Engineer: The target is a WYL domain-containing protein from Sphingomonadales: MQQSPPDRRQTVETLSRAIAEWRMVNTTYNGEEMTLAPHQLFLRHDAMFVGAFNPGKNWRGPDDYRLSFFNLAGLGEVQIQTRGFRPLADYDGALPRPEDRSLFTLEPA

The starting nanobody, numbered sequentially along its chain, is: EVQLVESGGGLVQAGGSLRLSCVASGITSSIGSMAWYRQPPGNERDWVATILEDLEIYADSVKGRFTVSRDNAKNTLYLQMNSLEPEDTATYYCWDPSRLIWGQGTLVTVSS

Backbone model:
């Protein structure tokens, strides 16, 4: 019996659409449900990550907002929402590490 | 230094077709993804299509009518636009997200 791997292609397609159209997504990460504002997709070696703002975190205020980084291997099904988002005001397209390679990003301010 | 140069825009009647090209000028290798955006007169820039490795991803408004492709040997991104409608009138831009650069755009005008 052949087990199906996670559908990485559909996850990438959905996240890319959400990034391009500034749409929120619902998903799970390592089993925990969350709603995210995805900003960028990138590769770290052979692993794919999404950089996303998680409004559900306990932020002190807008000056402390920052992206969190999620390995796509830990994501459950990604569901694009009708609810939109505005990119973080200080988003500049920067990647977390020098070896990271951009795959897709919304336009920095 | 890499620059993106779009071409192939012009005036076409509704129902017609156009093929846009985006050539990276300068010596470089294609990487990651490339995308097409468009800016209708007096409006914000809208996403059209992205090609990422072997994935082709389209905005709903163009799905089934437009096809994005690329030729890595020529460092060229293409947009085949069929069944054009007046609402497709816009300046079309290519976007390289890894370099954070836009092309200068090519105007497409679709007459009714």
């Amino acid at each position: 019996m052949q087990q199906s791997p996670p559908d990485r292609r559909q996850t990438v397609e959905t996240l890319s659409r959400a990034i391009a159209e500034w749409r929120m997504v619902n998903t799970t990460y390592n089993g925990e449900e969350m709603t995210l504002a995805p900003h960028q997709l990138f590769l770290r070696h052979d692993a794919m990550f999404v950089g996303a703002f998680n409004p559900g975190k306990n932020w002190r205020g807008p000056d402390d907002y920052r992206l969190s980084f999620f390995n796509l291997a830990g994501l459950g099904e990604v569901q694009i929402q009708t609810r939109g988002f505005r990119p973080l005001a200080d988003y500049d397209g920067a990647l977390p590490r020098p070896e990271d390679r951009s795959l897709f990003t919304l336009e920095p301010a | 230094e890499v620059q993106l140069v779009e071409s192939g825009g012009g005036l076409v009647q509704a129902g017609g077709s156009l093929r846009l090209s985006c050539v990276a000028s300068g010596i470089t290798s294609s990487i990651g993804s490339m995308a097409w955006y468009r800016q209708p007169p007096g409006n914000e820039r809208d996403w059209v299509a992205t090609i990422l490795e072997d994935l082709e991803i389209y905005a709903d408004s163009v799905k089934g009518r437009f096809t994005v492709s690329r030729d890595n040997a020529k460092n060229t991104l293409y947009l085949q636009m069929n069944s054009l409608e007046p609402e497709d009138t816009a300046t079309y831009y290519c976007w390289d997200p890894s370099r954070l650069i836009w092309g200068q755009g090519t105007l497409v005008t679709v007459s009714s």

Analyst: Every structure and binding outcome here is computed, and none has been measured experimentally.

Engineer: The first candidate makes two swaps in the binder's CDR2, L55→F and I57→Y. How does it fare?

Analyst: It is predicted to bind far more weakly. Originally, L55 rests against target R9 and V12, and I57 against E13, all on one helix. With both aromatics in place, no reliable complex emerges. The rings may be too bulky there, though either could be responsible.

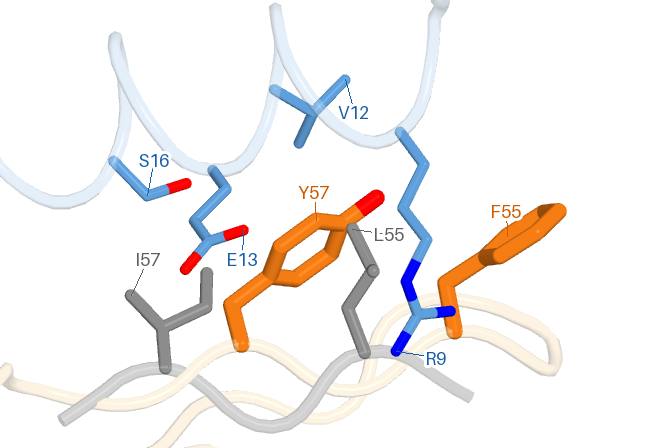
I57→Y and L55→F near target R9, V12, E13 and S16, with old side chains gray, new ones orange and target residues blue. Only one of the repeated predictions is pictured each time, with dashes for its possible hydrogen bonds; the text follows the consensus of the predictions, so the two can differ.

Engineer: What about S30→E in CDR1 with S98→E in CDR3?

Analyst: That ranks higher and becomes the working design. Binder position 30 has no consistent contact either way, while E98 lies against target S102, which the serine only grazed. The longer side chain may help, but binder S33 and W95 each lose a backbone hydrogen bond with the target, so the contacts only partly explain the gain.

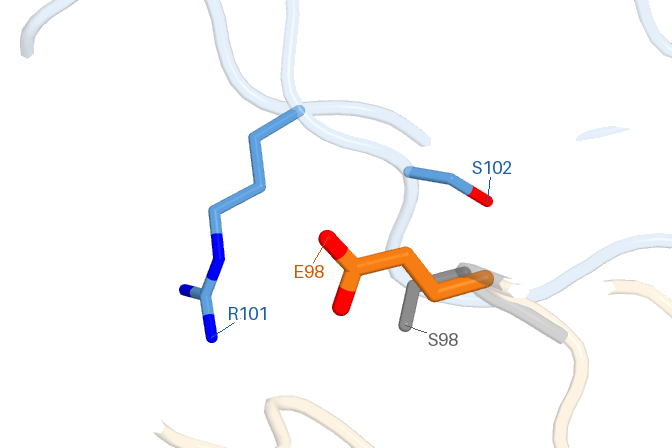
S98→E beside target R101 and S102.

Engineer: And Y58→R in CDR2 with L100→G in CDR3?

Analyst: Computed binding goes down sharply. R58 gains a backbone hydrogen bond to target R17, but glycine gives up the leucine's contact with target P108. Binder W95 shifts from target E107 to P108, and W102 loses its hydrogen bond to E107, although Y37 now touches that residue. Removing the leucine may unsettle this patch, but the arginine could contribute too.

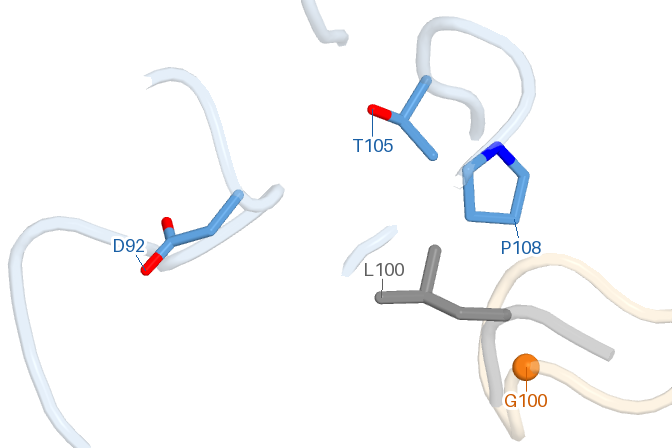
L100→G with target D92, T105 and P108.

Engineer: What does I57→F do alone?

Analyst: It is expected to hurt a great deal. The isoleucine touches target E13, and phenylalanine reaches both E13 and V12. Despite that extra contact, a broad ring seems a poor fit against this helix.

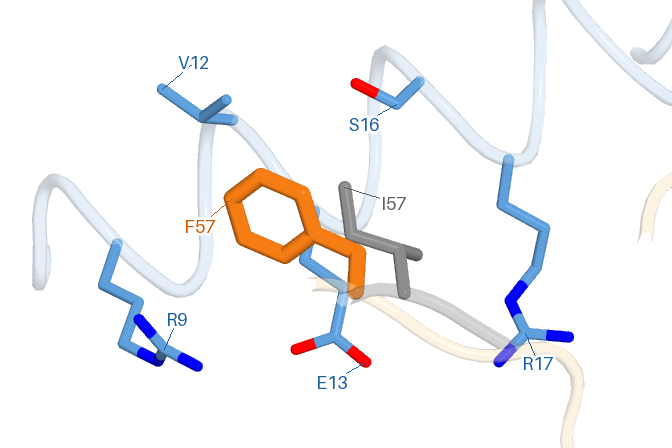
I57→F among target R9, V12, E13, S16 and R17.

Engineer: How about L52→I in CDR2 and P97→A in CDR3?

Analyst: The ranking is essentially unchanged, so neither is kept. Binder residue 52 trades target V12 for F104 while staying on L103. A97 retains the proline's contact with F104 and adds a backbone hydrogen bond to target S102. Both swaps may be neutral, or they may cancel.

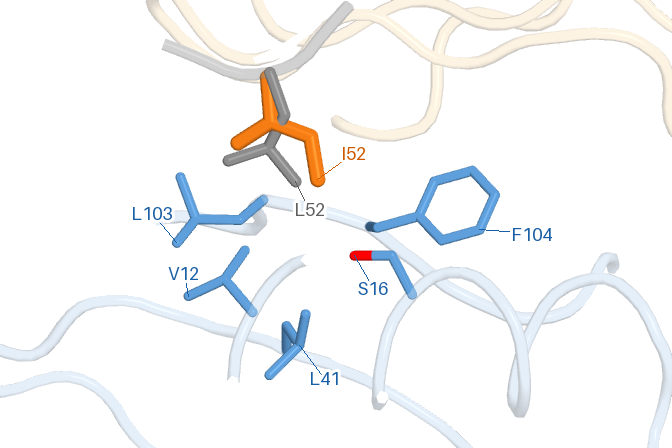
L52→I near target V12, S16, L41, L103 and F104.

Engineer: Suppose we take L52→D with I57→V.

Analyst: That is expected to be a much weaker binder. The contacts of L52 with target V12 and L103, and of I57 with E13, give way to an uncertain placement of the whole nanobody. Burying a charged aspartate between hydrophobic residues is the likely cost, though this pair cannot establish it.

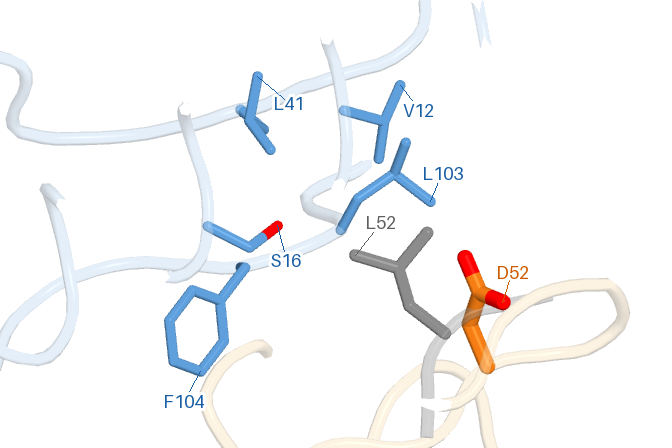
L52→D laid onto the earlier design's pose, near target V12, S16, L41, L103 and F104.

Engineer: What happens with E53→D in CDR2 and P97→E?

Analyst: It ranks far lower, and no binding arrangement is dependable. In the working design, E53 forms a salt bridge with target R8 and P97 sits against target F104. Aspartate may be too short for the bridge, and glutamate may be too polar for the aromatic surface.

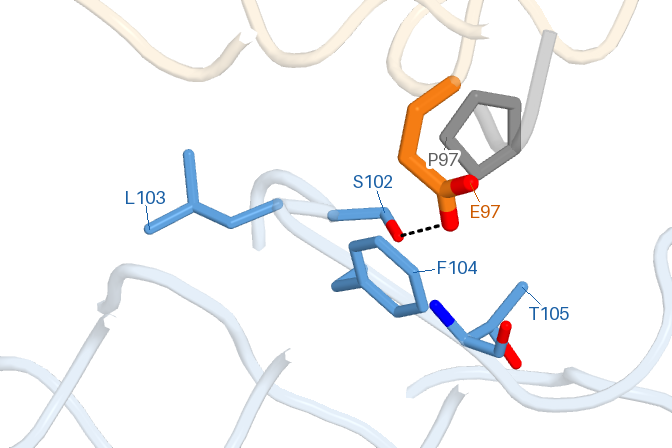
P97→E beside target S102, L103, F104 and T105.

Engineer: Next is S33→G in CDR1 with L55→I.

Analyst: This candidate is predicted to bind more tightly, and both swaps enter the working design. Glycine gives up the serine's hydrogen bond to the backbone of target L103, barely brushing that residue. I55 keeps target R9 and V12 and adds E13. Binder I57 also reaches target S16, and W95 regains its hydrogen bond to the T105 backbone. The nanobody may settle more closely, but I can't credit either swap alone.

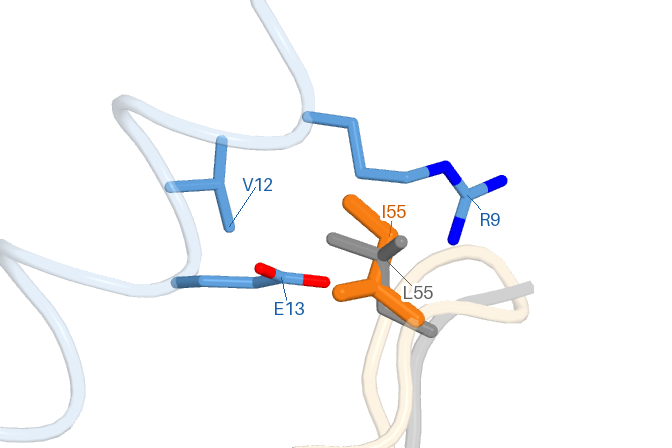
L55→I against target R9, V12 and E13.

Engineer: What about I57→V by itself?

Analyst: Computed binding holds about level, and I57 stays. Valine keeps target E13 and S16 while losing R17. Both residues branch at the first side-chain carbon, and that compact shape may matter more than length. This also points to the aspartate as the problem in the earlier L52→D pair.

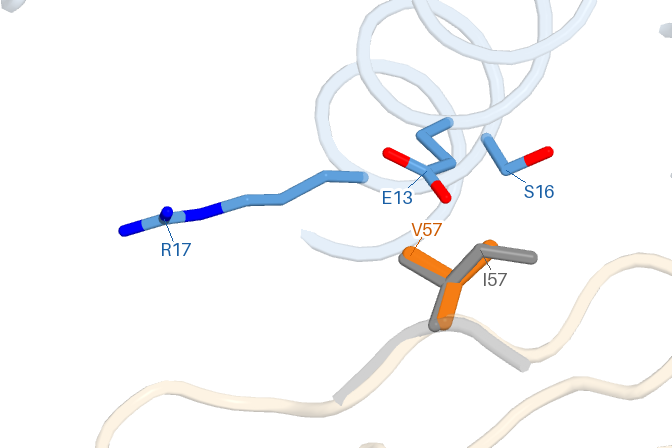
I57→V with target E13, S16 and R17.

Engineer: And L52→I, this time alone?

Analyst: It is expected to be a stronger binder, so I52 joins the working design. The side chain moves from target V12 on the helix to L103 on a strand. It is equally hydrophobic, so a better-fitting shape is the probable reason. Its earlier neutral showing came with P97→A, and before positions 33 and 55 changed.

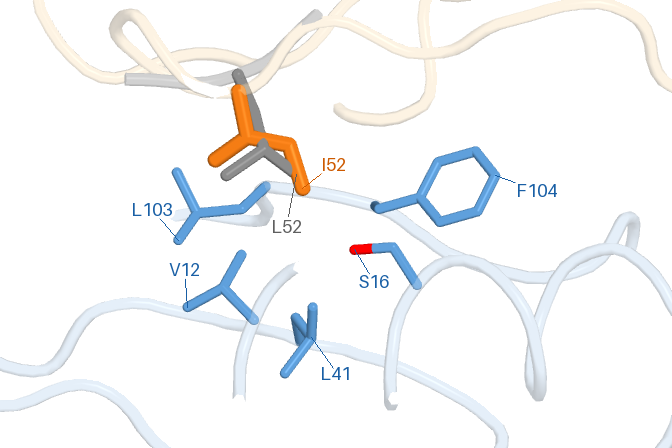
L52→I with target V12, S16, L41, L103 and F104.

Engineer: What does D54→G do in CDR2?

Analyst: It is expected to make little difference and isn't adopted. The salt bridge to target R9 disappears, leaving a faint touch, while binder I52 picks up target F104. Either that compensates, or the bridge is worth little, as is common for ion pairs exposed to water.

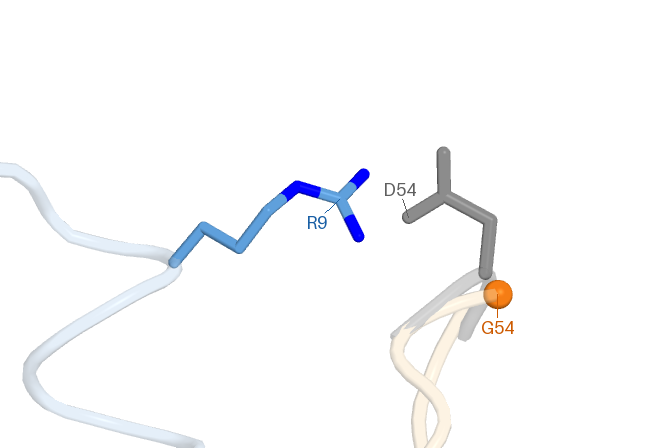
D54→G beside target R9.

Engineer: How does T50→Q in CDR2 fare with I57→M?

Analyst: Computed binding goes down steeply. Q50 still meets target F104, and M57 adds V12 to E13 and S16, but the binder's framework W47 loses target E21. Two longer, more flexible side chains may be displacing the nanobody, though their effects can't be separated.

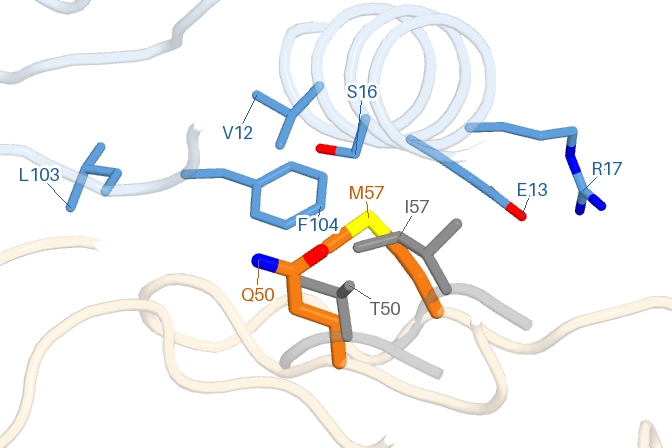
I57→M and T50→Q near target V12, E13, S16, R17, L103 and F104.

Engineer: Take I55→Q together with L100→Q.

Analyst: The pair ranks lower. Q55 keeps target R9 and V12, drops E13 and hydrogen-bonds to the R9 backbone. Q100 stays on target P108 and bonds to the D92 backbone. Binder K63 gains a salt bridge with target E13, while P97 loses its backbone bond to S102. The new polar contacts may not repay the cost of pulling amides out of water.

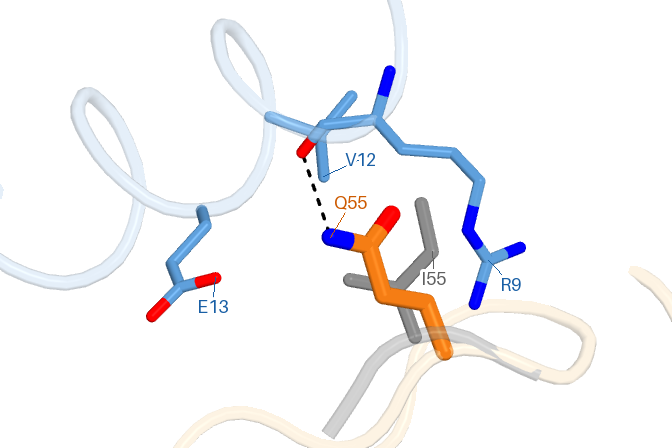
I55→Q against target R9, V12 and E13.

Engineer: What about T50→Y alone?

Analyst: It is predicted to bind much more weakly. Tyrosine keeps the threonine's contact with target F104, reaches S16 and hydrogen-bonds to the L103 backbone. However, binder I57 loses target S16, and E53 loses its bridge to R8. The ring probably crowds its neighbours out of position.

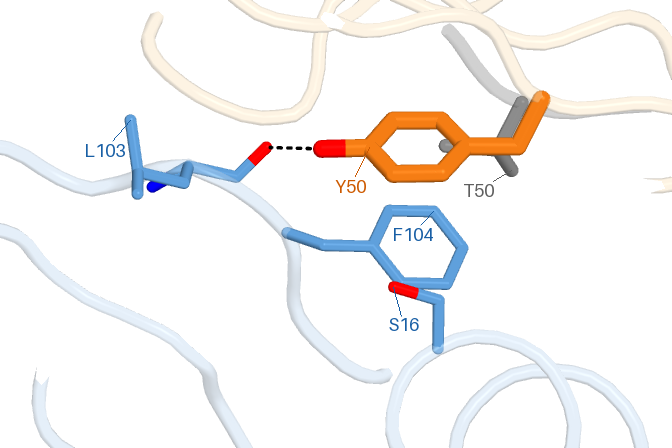
T50→Y with target S16, L103 and F104.

Engineer: And I57→L with P97→L?

Analyst: Those are expected to hurt badly. I57 had target E13 and S16, and P97 had F104 plus a backbone bond to S102, but with the leucines the model finds no convincing fit. Hydrophobicity alone seems insufficient: leucine branches differently from isoleucine and lacks proline's backbone restraint.

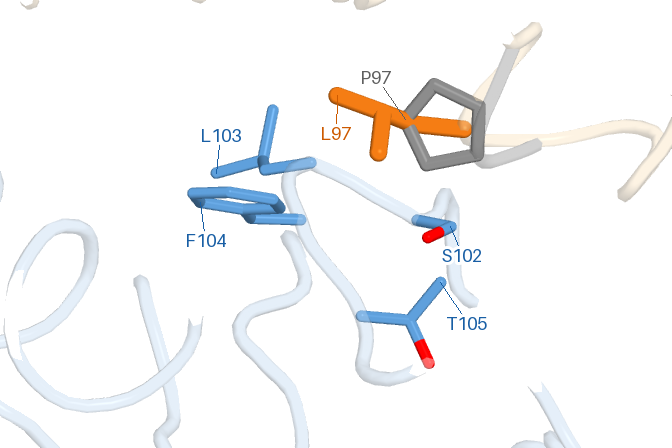
P97→L near target S102, L103, F104 and T105.

Engineer: What if we revert two positions, with E30→S and I55→L?

Analyst: It ranks about the same, and the working design keeps E30 and I55. Binder position 30 still makes no lasting contact, and leucine covers target R9, V12 and E13 just as isoleucine does. That suggests E98 and G33 mattered more in their respective pairs, although neither is tested alone.

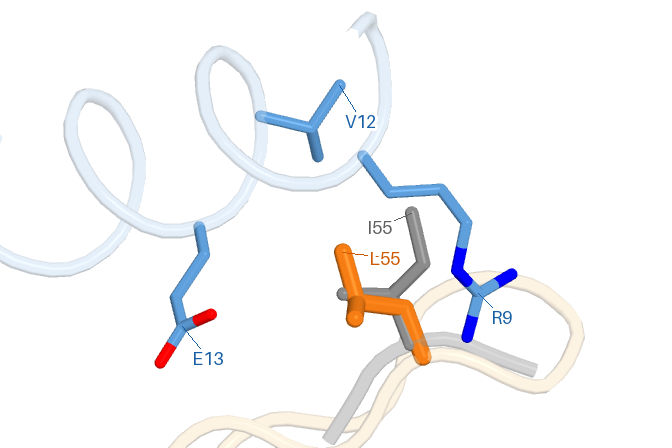
I55→L beside target R9, V12 and E13.

Engineer: How does G33→R do?

Analyst: It is expected to be a weaker binder. Arginine presses on target L103, which glycine hardly reaches. Binder D54 and Y58 gain backbone hydrogen bonds to target R9 and R17, but E53 loses its bridge to R8. A long, charged side chain beside a leucine may shift the nanobody unfavorably.

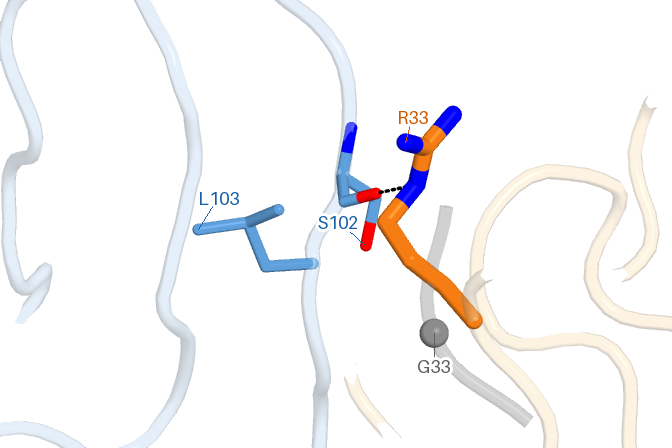
G33→R near target S102 and L103.

Engineer: What about W95→Y and P97→I, both in CDR3?

Analyst: Computed binding goes down a long way. The tryptophan lay against target E107, whereas tyrosine only skims P108. I97 keeps target F104 but loses the backbone bond to S102. Binder L100 and W102 also lose their holds on P108 and E107, and binder D60 approaches the like-charged target E21. Either swap could be loosening this end of the interface.

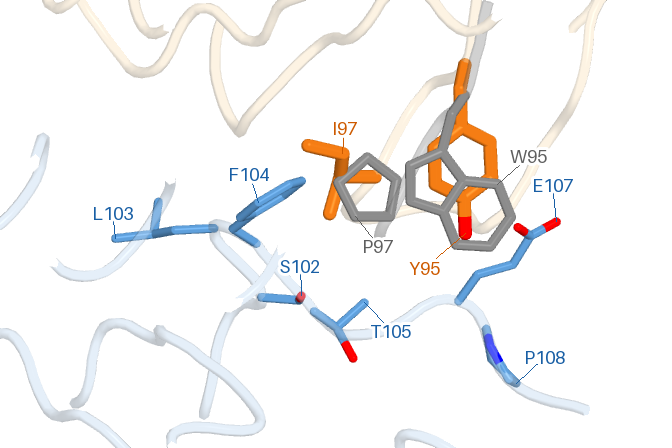
P97→I and W95→Y with target S102, L103, F104, T105, E107 and P108.

Engineer: And G33→Y with I55→P?

Analyst: That ranks far lower. G33 only just met target L103 and I55 covered R9, V12 and E13, but the new pair yields no trustworthy complex. Tyrosine may crowd the strand, and proline may distort CDR2.

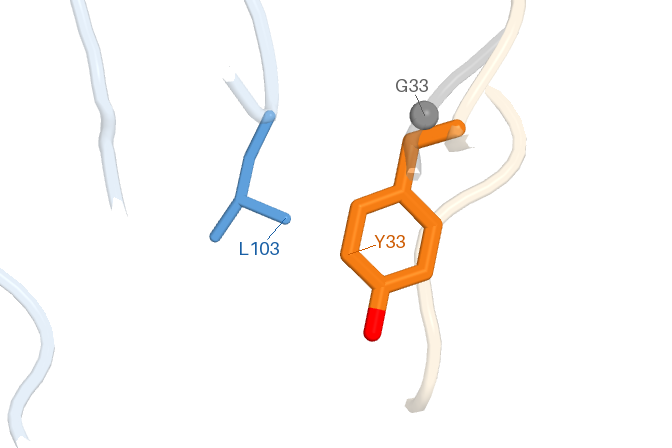
G33→Y laid onto the earlier design's pose, beside target L103.

Engineer: Which design comes out best overall?

Analyst: The working design, carrying S30→E, S33→G, L52→I, L55→I and S98→E. It is predicted to bind far more tightly than the start, with a confidently modelled interface. Its sequence is: EVQLVESGGGLVQAGGSLRLSCVASGITSEIGGMAWYRQPPGNERDWVATIIEDIEIYADSVKGRFTVSRDNAKNTLYLQMNSLEPEDTATYYCWDPERLIWGQGTLVTVSS

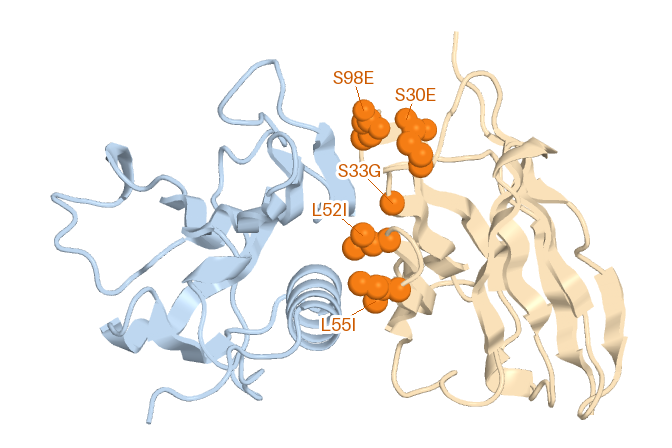
The whole final complex, with the target pale blue, the binder pale orange and the side chains that differ from the start as orange spheres.

Engineer: So what does this target want from a binder?

Analyst: The predictions favor compact, mostly nonpolar side chains across its helix and the neighbouring strand. On the helix, that means isoleucine or leucine at binder position 55 against target R9, V12 and E13, and isoleucine or valine at 57 against E13 and S16. Binder W47 covers target R17, A20 and E21.

On the strand, they favor binder I52 against target L103, with T50 and P97 against F104, and a small residue at 33. Binder W95, L100 and W102 hold the target's E107 and P108 loop. Among the acidic binder residues, E53 pairs with target R8 and is worth keeping, and E98 may help, while D54's bridge to R9 appears dispensable.

The predictions argue against aromatics at binder positions 50 and 57 and bulk at 33. Less certainly, since those swaps come in pairs, they disfavor acidic residues at 52 or 97, larger side chains at 97, and trimming 95 or 100. Several lower-ranked candidates gain contacts, so a swap is best judged by whether it fits without displacing its neighbours.